A binder for this site on a type II toxin-antitoxin system RelE/ParE family toxin from Aquibium faces a mixed chemical problem. The surface is mostly helical, and its aliphatic and aromatic side chains lie among both acids and arginines, so nonpolar area must be covered without stranding a charge. The binder is a 125-residue nanobody. All structures here are modeled, and every effect on binding is a prediction drawn from them rather than a measurement.

Target sequence: MKIRLTRAASDEIQDIYGYLAIQLPSARAGFEERLLQVLRDIRDFPETGRATDKASVRIRNTRPYPYLIYFRTSASEVVVVRVLHGARDPKLCPPDLASRYP

Starting nanobody: QVQLVESGGGSVQAGGSLRLSCAASGTTFGITLYGWFRQAPGKEREGVAALSVRRGTTYYADSVKGRFTVSLDNAKNTVYLQMNSLKPEDTALYYCAAFKKAPTADGILYLVDYWGQGTQVTVSA

Here is the predicted structure of the unmutated complex.
Amino acid sequence: MKIRLTRAASDEIQDIYGYLAIQLPSARAGFEERLLQVLRDIRDFPETGRATDKASVRIRNTRPYPYLIYFRTSASEVVVVRVLHGARDPKLCPPDLASRYP
Amino acid sequence: QVQLVESGGGSVQAGGSLRLSCAASGTTFGITLYGWFRQAPGKEREGVAALSVRRGTTYYADSVKGRFTVSLDNAKNTVYLQMNSLKPEDTALYYCAAFKKAPTADGILYLVDYWGQGTQVTVSA
Repeated sequence: MKIRLTRAASDEIQDIYGYLAIQLPSARAGFEERLLQVLRDIRDFPETGRATDKASVRIRNTRPYPYLIYFRTSASEVVVVRVLHGARDPKLCPPDLASRYP
Repeated sequence: QVQLVESGGGSVQAGGSLRLSCAASGTTFGITLYGWFRQAPGKEREGVAALSVRRGTTYYADSVKGRFTVSLDNAKNTVYLQMNSLKPEDTALYYCAAFKKAPTADGILYLVDYWGQGTQVTVSA
């Protein structure tokens, strides 16, 4: 199964890297490792994650980090459509975790 | 693959200004983020400022916000750090870093970081 990122998702990951590189540099390498792990899991097991109210869109968290990966699947590929701070979904990102990574 | 050369460091009195430059050369396509970092003797290296290449978004450490400005001349592959209102606590060896996308064997992109050798900034009271 192929995996790709939209321009929006790629830009959002870059913003996270820039933020962590400056504000929480000890977390940057760990986040990168965790993100790659989650992306591989999505590629290999795209039916995992929390369903949303939009058909085909699913969410995976990146714990211990507060970012949520939004993706959709088709017969031939997985597309990561957004990577967002999880403050708007307290079930997937508790408020205390969200406040550590503004 | 990527070489970074910092310049513009030196000694200045408190309240003064310096402008650091970092020239990137080699295979610079795929660089997505530039950063400035600093390390004072006996301290851990800390982030100072960063700039996203595609979007131009800037990030600053709280201790330098409002005093330092990071910018990029994409045509010259040169990133700058304008440092104003310098304080003795800004004294450090300043490093430029570049973060470049590279594919892994499984096709998922990975970031590789490149570092310069640093330029010294000394701010006297």

Numbering runs sequentially along each chain, not by an antibody scheme. Target residues are always labeled as such; all others belong to the binder.

## Step 1: R55Q+Y59H+L111P

R55Q+Y59H+L111P is predicted to bind worse than the starting design, which is retained. In CDR2, R55 originally forms a salt bridge with target D15, while Y59 hydrogen-bonds to that aspartate and covers target G18, Y19 and I22. In CDR3, the L111 backbone hydrogen-bonds to target E32. The variant has no reliable placement, plausibly because it gives up a charge, a large ring and a backbone NH together.

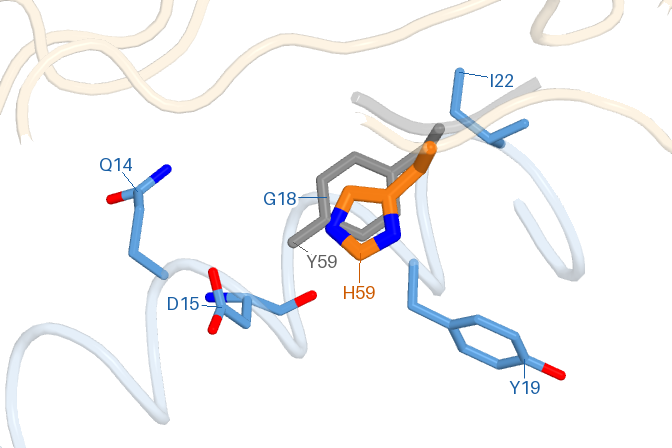
Y59H with target Q14, D15, G18, Y19 and I22; close-ups show old side chains in gray, new ones in orange and target residues in blue. Here and below, any dashes link polar atoms that lie close in one sampled model; the text goes by what most predictions agree on, which may be fewer bonds.

## Step 2: F99Y

F99Y scores level with the starting design and is not kept. The CDR3 phenylalanine rests against target R28, whereas tyrosine only grazes it, with no evident return from the added hydroxyl.

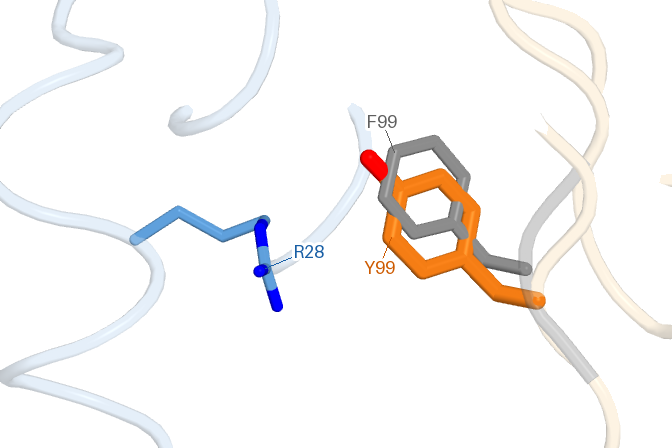
F99Y beside target R28.

## Step 3: T32Q+R54K+Y110F

The calculation disfavors T32Q+R54K+Y110F. In CDR1, the longer Q32 loses threonine's hydrogen bond to target Q14. K54 keeps the positive charge but not the salt bridge to target D11, and F110 shifts from target L36 to E32. Y59 also loses its bond to the target D15 backbone. These polar losses may together explain the decline.

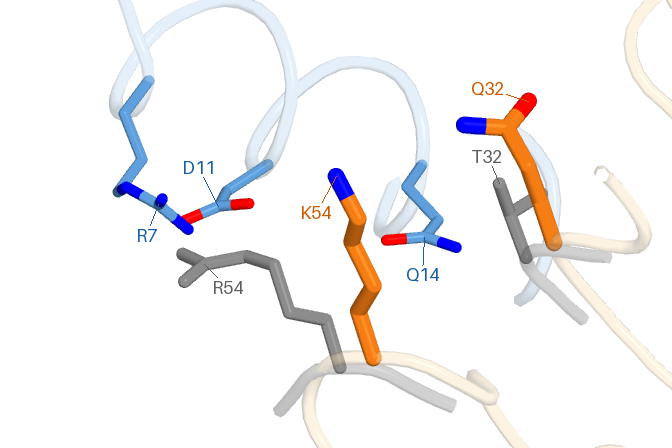
R54K and T32Q with target R7, D11 and Q14.

## Step 4: R54G+L111Y

R54G+L111Y scores below the starting design. Glycine removes a charge close to target R7, but also the salt bridge to target D11. Y111 stays against target Y17 and hydrogen-bonds to target Q14, while its backbone bond to target E32 disappears and Y110 leaves target L36. A new salt bridge from R55 to target E12 apparently does not compensate.

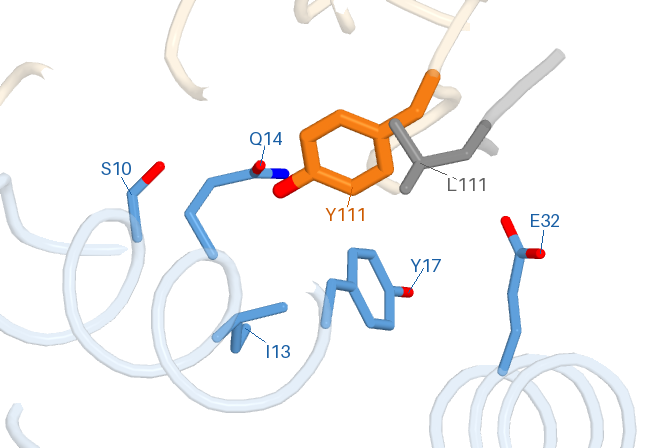
L111Y with target S10, I13, Q14, Y17 and E32.

## Step 5: A50P+T104R+Y110N

A50P+T104R+Y110N is predicted to bind much worse, and no dependable complex emerges. Beforehand, A50 contacts target I22, T104 skims target R40 and Y110 lies against target L36. Backbone strain from proline, repulsion between arginines and loss of an aromatic ring are all possible causes.

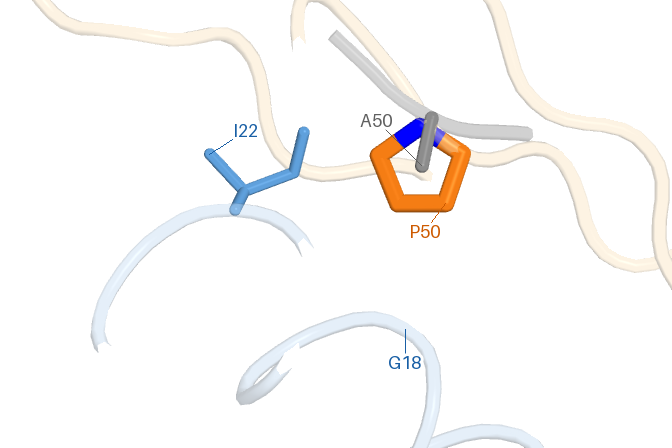
A50P near target G18 and I22.

## Step 6: R55Y+I108E

R55Y+I108E is strongly disfavored, leaving the binding mode uncertain. I108 in CDR3 occupies a largely nonpolar patch formed by target I3, L36, L39 and R40, where burying a carboxylate would likely be costly. Tyrosine at 55 also cannot replace the salt bridge to target D15.

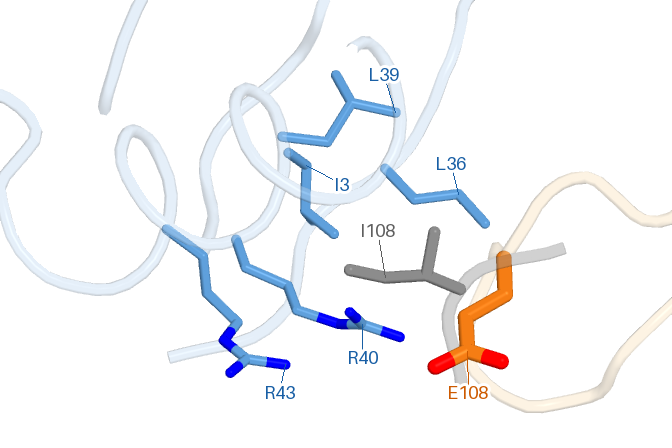
I108E with target I3, L36, L39, R40 and R43.

## Step 7: A50G+I108L

A50G+I108L is predicted to bind better and becomes the best design so far. Leucine keeps the nonpolar contacts with target I3, L36 and L39. Glycine largely withdraws from target I22, which framework F37 now reaches. New salt bridges join R55 to target D11 and D113 to target R28, although Y59 loses its hydrogen bonds to target D15. The interface may be settling differently, but neither substitution can be credited alone.

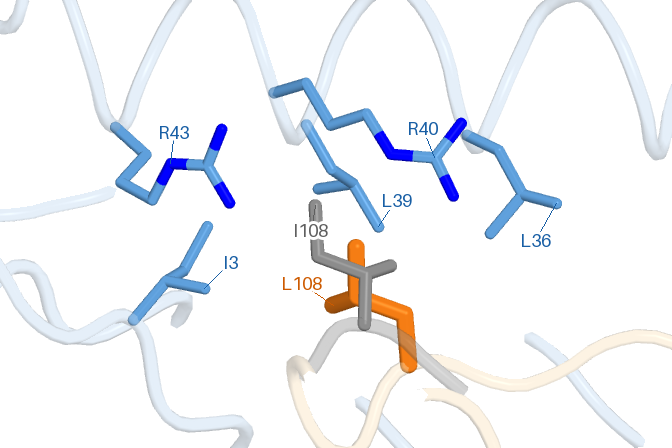
I108L with target I3, L36, L39, R40 and R43.

## Step 8: G50Q+Y59D+L111I

G50Q+Y59D+L111I scores far below the best design so far, with no trustworthy docking geometry. Aspartate replaces a ring covering target G18, Y19 and I22 and puts negative charge near target D15. Glutamine may crowd target I22, and a β-branched residue at 111 may disturb the contact with target Y17.

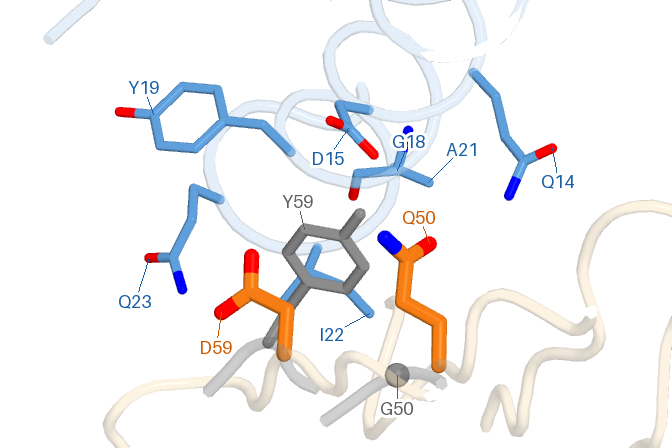
Y59D and G50Q with target Q14, D15, G18, Y19, A21, I22 and Q23.

## Step 9: D113E

D113E is favored by the calculation and is carried forward. Both acids at this CDR3 position pair with target R28, and R55 actually loses its salt bridge to target D11. The contacts do not explain the gain, though the extra methylene might allow a more relaxed ion pair.

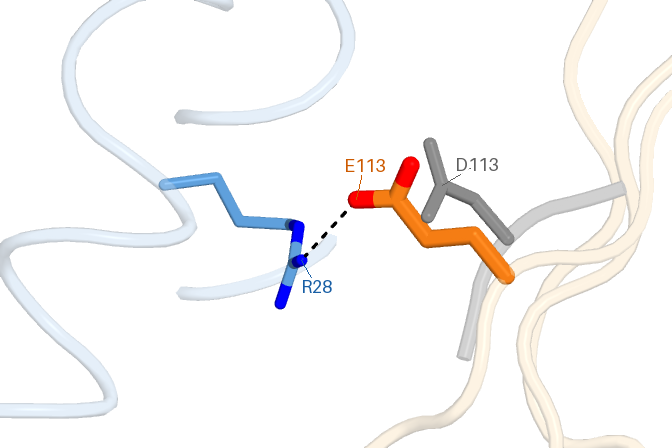
D113E beside target R28.

## Step 10: G50A+L109F+Y110R

G50A+L109F+Y110R leaves predicted binding about unchanged and is set aside. Alanine restores contact with target I22, while F109, like leucine, only brushes target L36. R110 gains salt bridges to target E32 and E33 but sits close to target R40, so attraction and repulsion may offset each other.

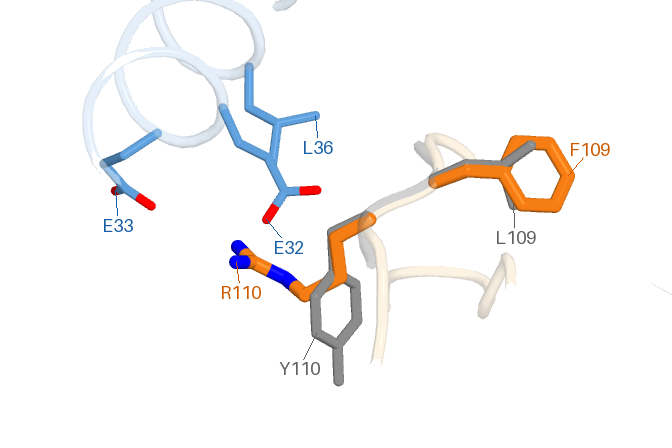
Y110R and L109F with target E32, E33 and L36.

## Step 11: R54Y+R55Y+Y59K

The calculation strongly disfavors R54Y+R55Y+Y59K and cannot place it with confidence. The arginines that paired with target D11 and D15 are both gone, and flexible lysine is probably a poor substitute for the ring lying over target G18, Y19 and I22.

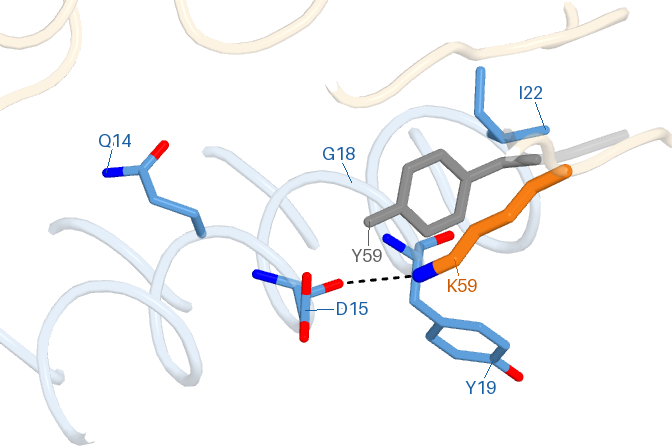
Y59K with target Q14, D15, G18, Y19 and I22.

## Step 12: R54H+Y110D

R54H+Y110D is predicted to bind much worse. Neither new residue holds a persistent contact: the salt bridge from 54 to target D11 is lost, as is the light contact of 110 with target E32 and L36. F99 also leaves target R28. Aspartate may be repelled by target E32, and small gains elsewhere do not rescue the design.

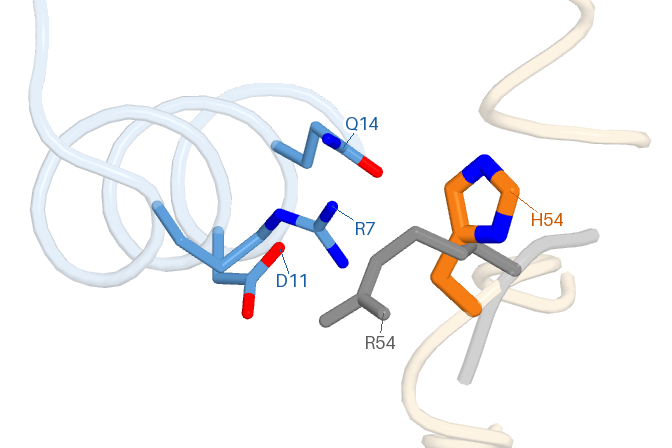
R54H with target R7, D11 and Q14.

## Step 13: T32V

T32V scores below the best design so far. Valine has nearly the shape of threonine and still touches target Q14, but cannot hydrogen-bond to it. Framework Y60 also loses its backbone bond to target Q23. In this background, those losses seem to outweigh the recovered salt bridge from R55 to target D11.

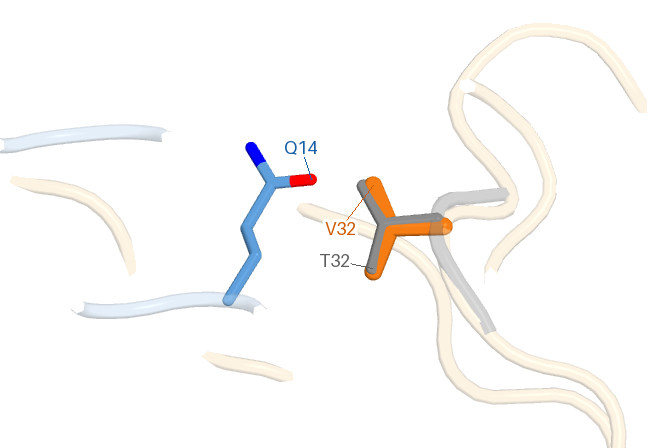
T32V beside target Q14.

## Step 14: L33Y

L33Y is strongly disfavored. Like leucine, tyrosine at this CDR1 position lies over target G18, and it adds a hydrogen bond to that residue's backbone. However, F37 loses contact with target I22. The larger ring may interfere with neighboring packing, although the contacts hardly account for so large a drop.

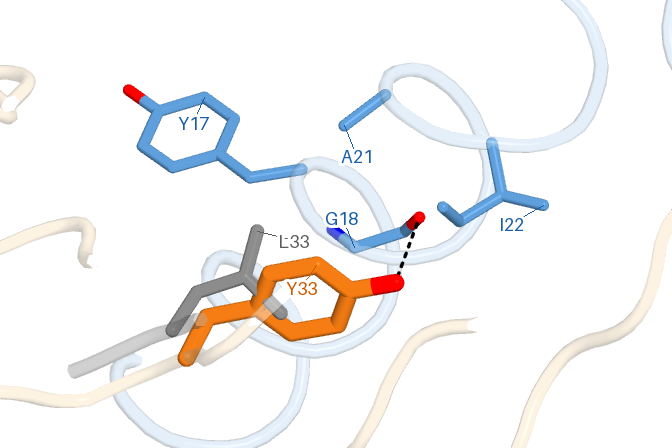
L33Y with target Y17, G18, A21 and I22.

## Step 15: Y34M+G50A+L109F

Y34M+G50A+L109F scores on a par with the best design so far and is not adopted. Position 34 stays out of the interface, A50 regains target I22, and F109 again remains marginal at target L36.

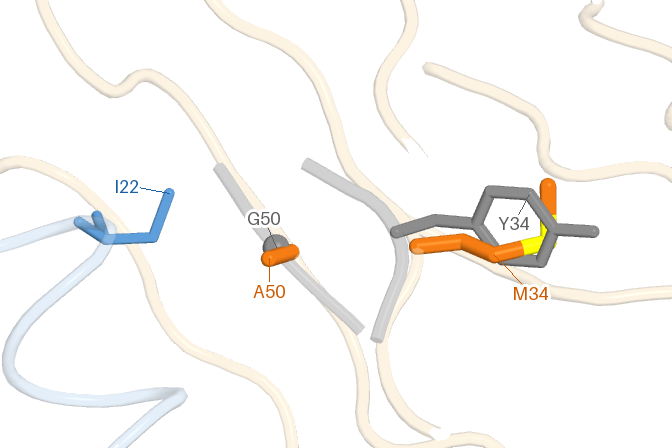
G50A and Y34M, with target I22.

## Step 16: T32V+S52R+L109F

T32V+S52R+L109F is predicted to bind better, and all three substitutions are carried forward. In CDR2, serine had no lasting contact, whereas R52 bridges target D11 and D15 and hydrogen-bonds to target Q14, perhaps replacing the bond that V32 gives up. F109 now lies against target L5, S10, I13, Q14 and Y17, a broad surface suited to a ring. Since T32V alone was disfavored and F109 was peripheral in steps 10 and 15, R52 may enable the new arrangement, but it is never tested alone.

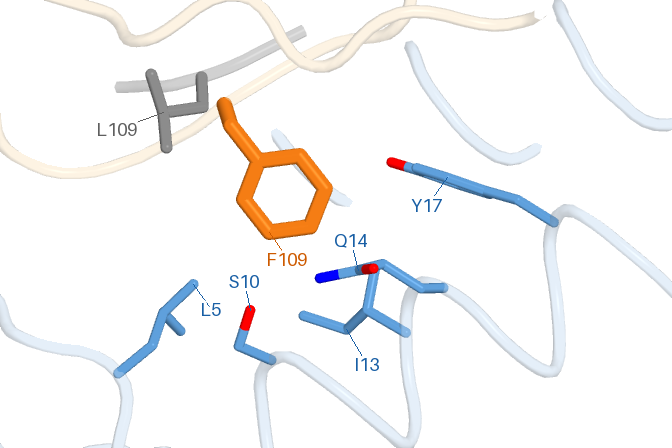
L109F with target L5, S10, I13, Q14 and Y17.

## Step 17: V32A+G50A+R52N

V32A+G50A+R52N is disfavored relative to the new best design. The alanines contact target Q14 and I22, respectively. N52 hydrogen-bonds to target D15 but loses arginine's salt bridges and its hold on target Q14, and F109 slips off target Y17. This is consistent with a need for length and positive charge at 52.

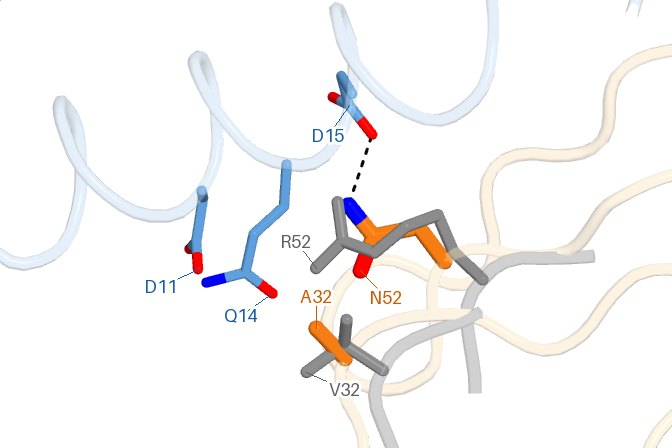
R52N and V32A with target D11, Q14 and D15.

## Step 18: G50P

G50P is predicted to bind worse. Proline makes fuller contact with target I22, and K101 gains a hydrogen bond to target S10, but F37 loses target A21 and R52 releases target Q14. The rigid ring may displace these neighbors.

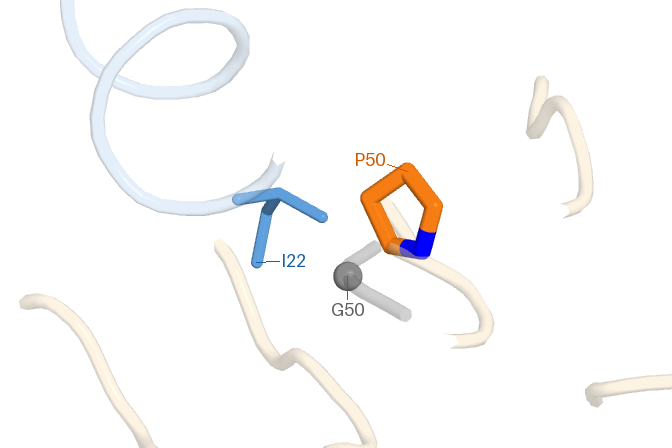
G50P beside target I22.

## Step 19: G107E+F109D+Y110Q

G107E+F109D+Y110Q scores far below the best design so far. E107 only skims target L5, Q110 shifts from target E32 to L36, and L108 loses target R40. D109 hydrogen-bonds to target S10 and, through its backbone, to target Y17. Losing the broad packing of phenylalanine while bringing acids to a nonpolar surface is a likely cause.

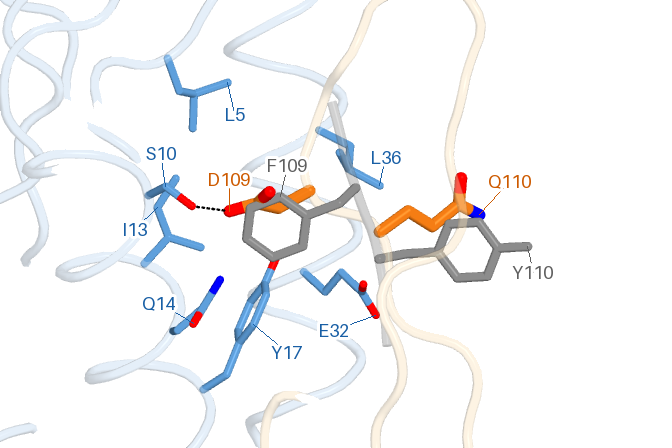
F109D and Y110Q with target L5, S10, I13, Q14, Y17, E32 and L36.

## Final design and site preferences

The best design overall comes from step 16 and carries T32V+A50G+S52R+I108L+L109F+D113E. It is predicted to bind far better than the starting nanobody, with a confidently modeled interface.

Final nanobody: QVQLVESGGGSVQAGGSLRLSCAASGTTFGIVLYGWFRQAPGKEREGVAGLRVRRGTTYYADSVKGRFTVSLDNAKNTVYLQMNSLKPEDTALYYCAAFKKAPTADGLFYLVEYWGQGTQVTVSA

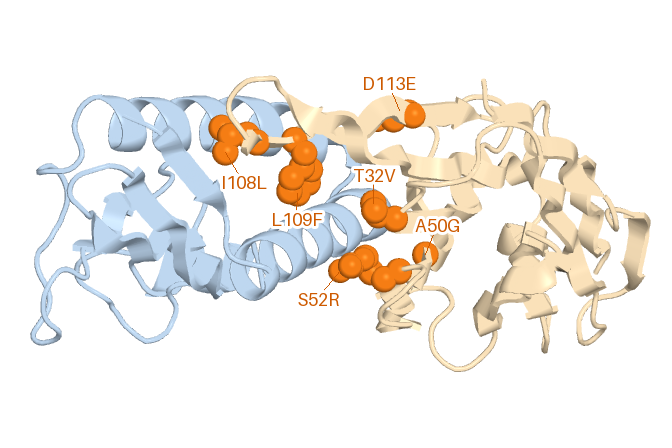
The whole final complex, with the target in pale blue, the binder in pale orange and side chains that differ from the start as orange spheres.

The predictions favor a nonpolar CDR3 core, with leucine at 108 against target I3, L5, L36, L39 and R40, phenylalanine at 109 reaching target I13 and Y17, and L111 beside target Y17. L33, F37 and Y59 cover the stretch from target G18 to I22, with glycine or alanine at 50. Complementary charges flank this packing: arginines at 52 and 55 for target D11 and D15, aspartate at 106 for target R40 and R43, and glutamate at 113 for target R28. Position 32 favors a hydrogen bond to target Q14, with valine accepted in a design where R52 supplies one.

The clearest things to avoid, each tested alone, are tyrosine at 33 and proline at 50. Designs that place acids at 59 or 108–110, or replace the arginines at 52, 54 or 55, are also disfavored, though these changes always come with other substitutions.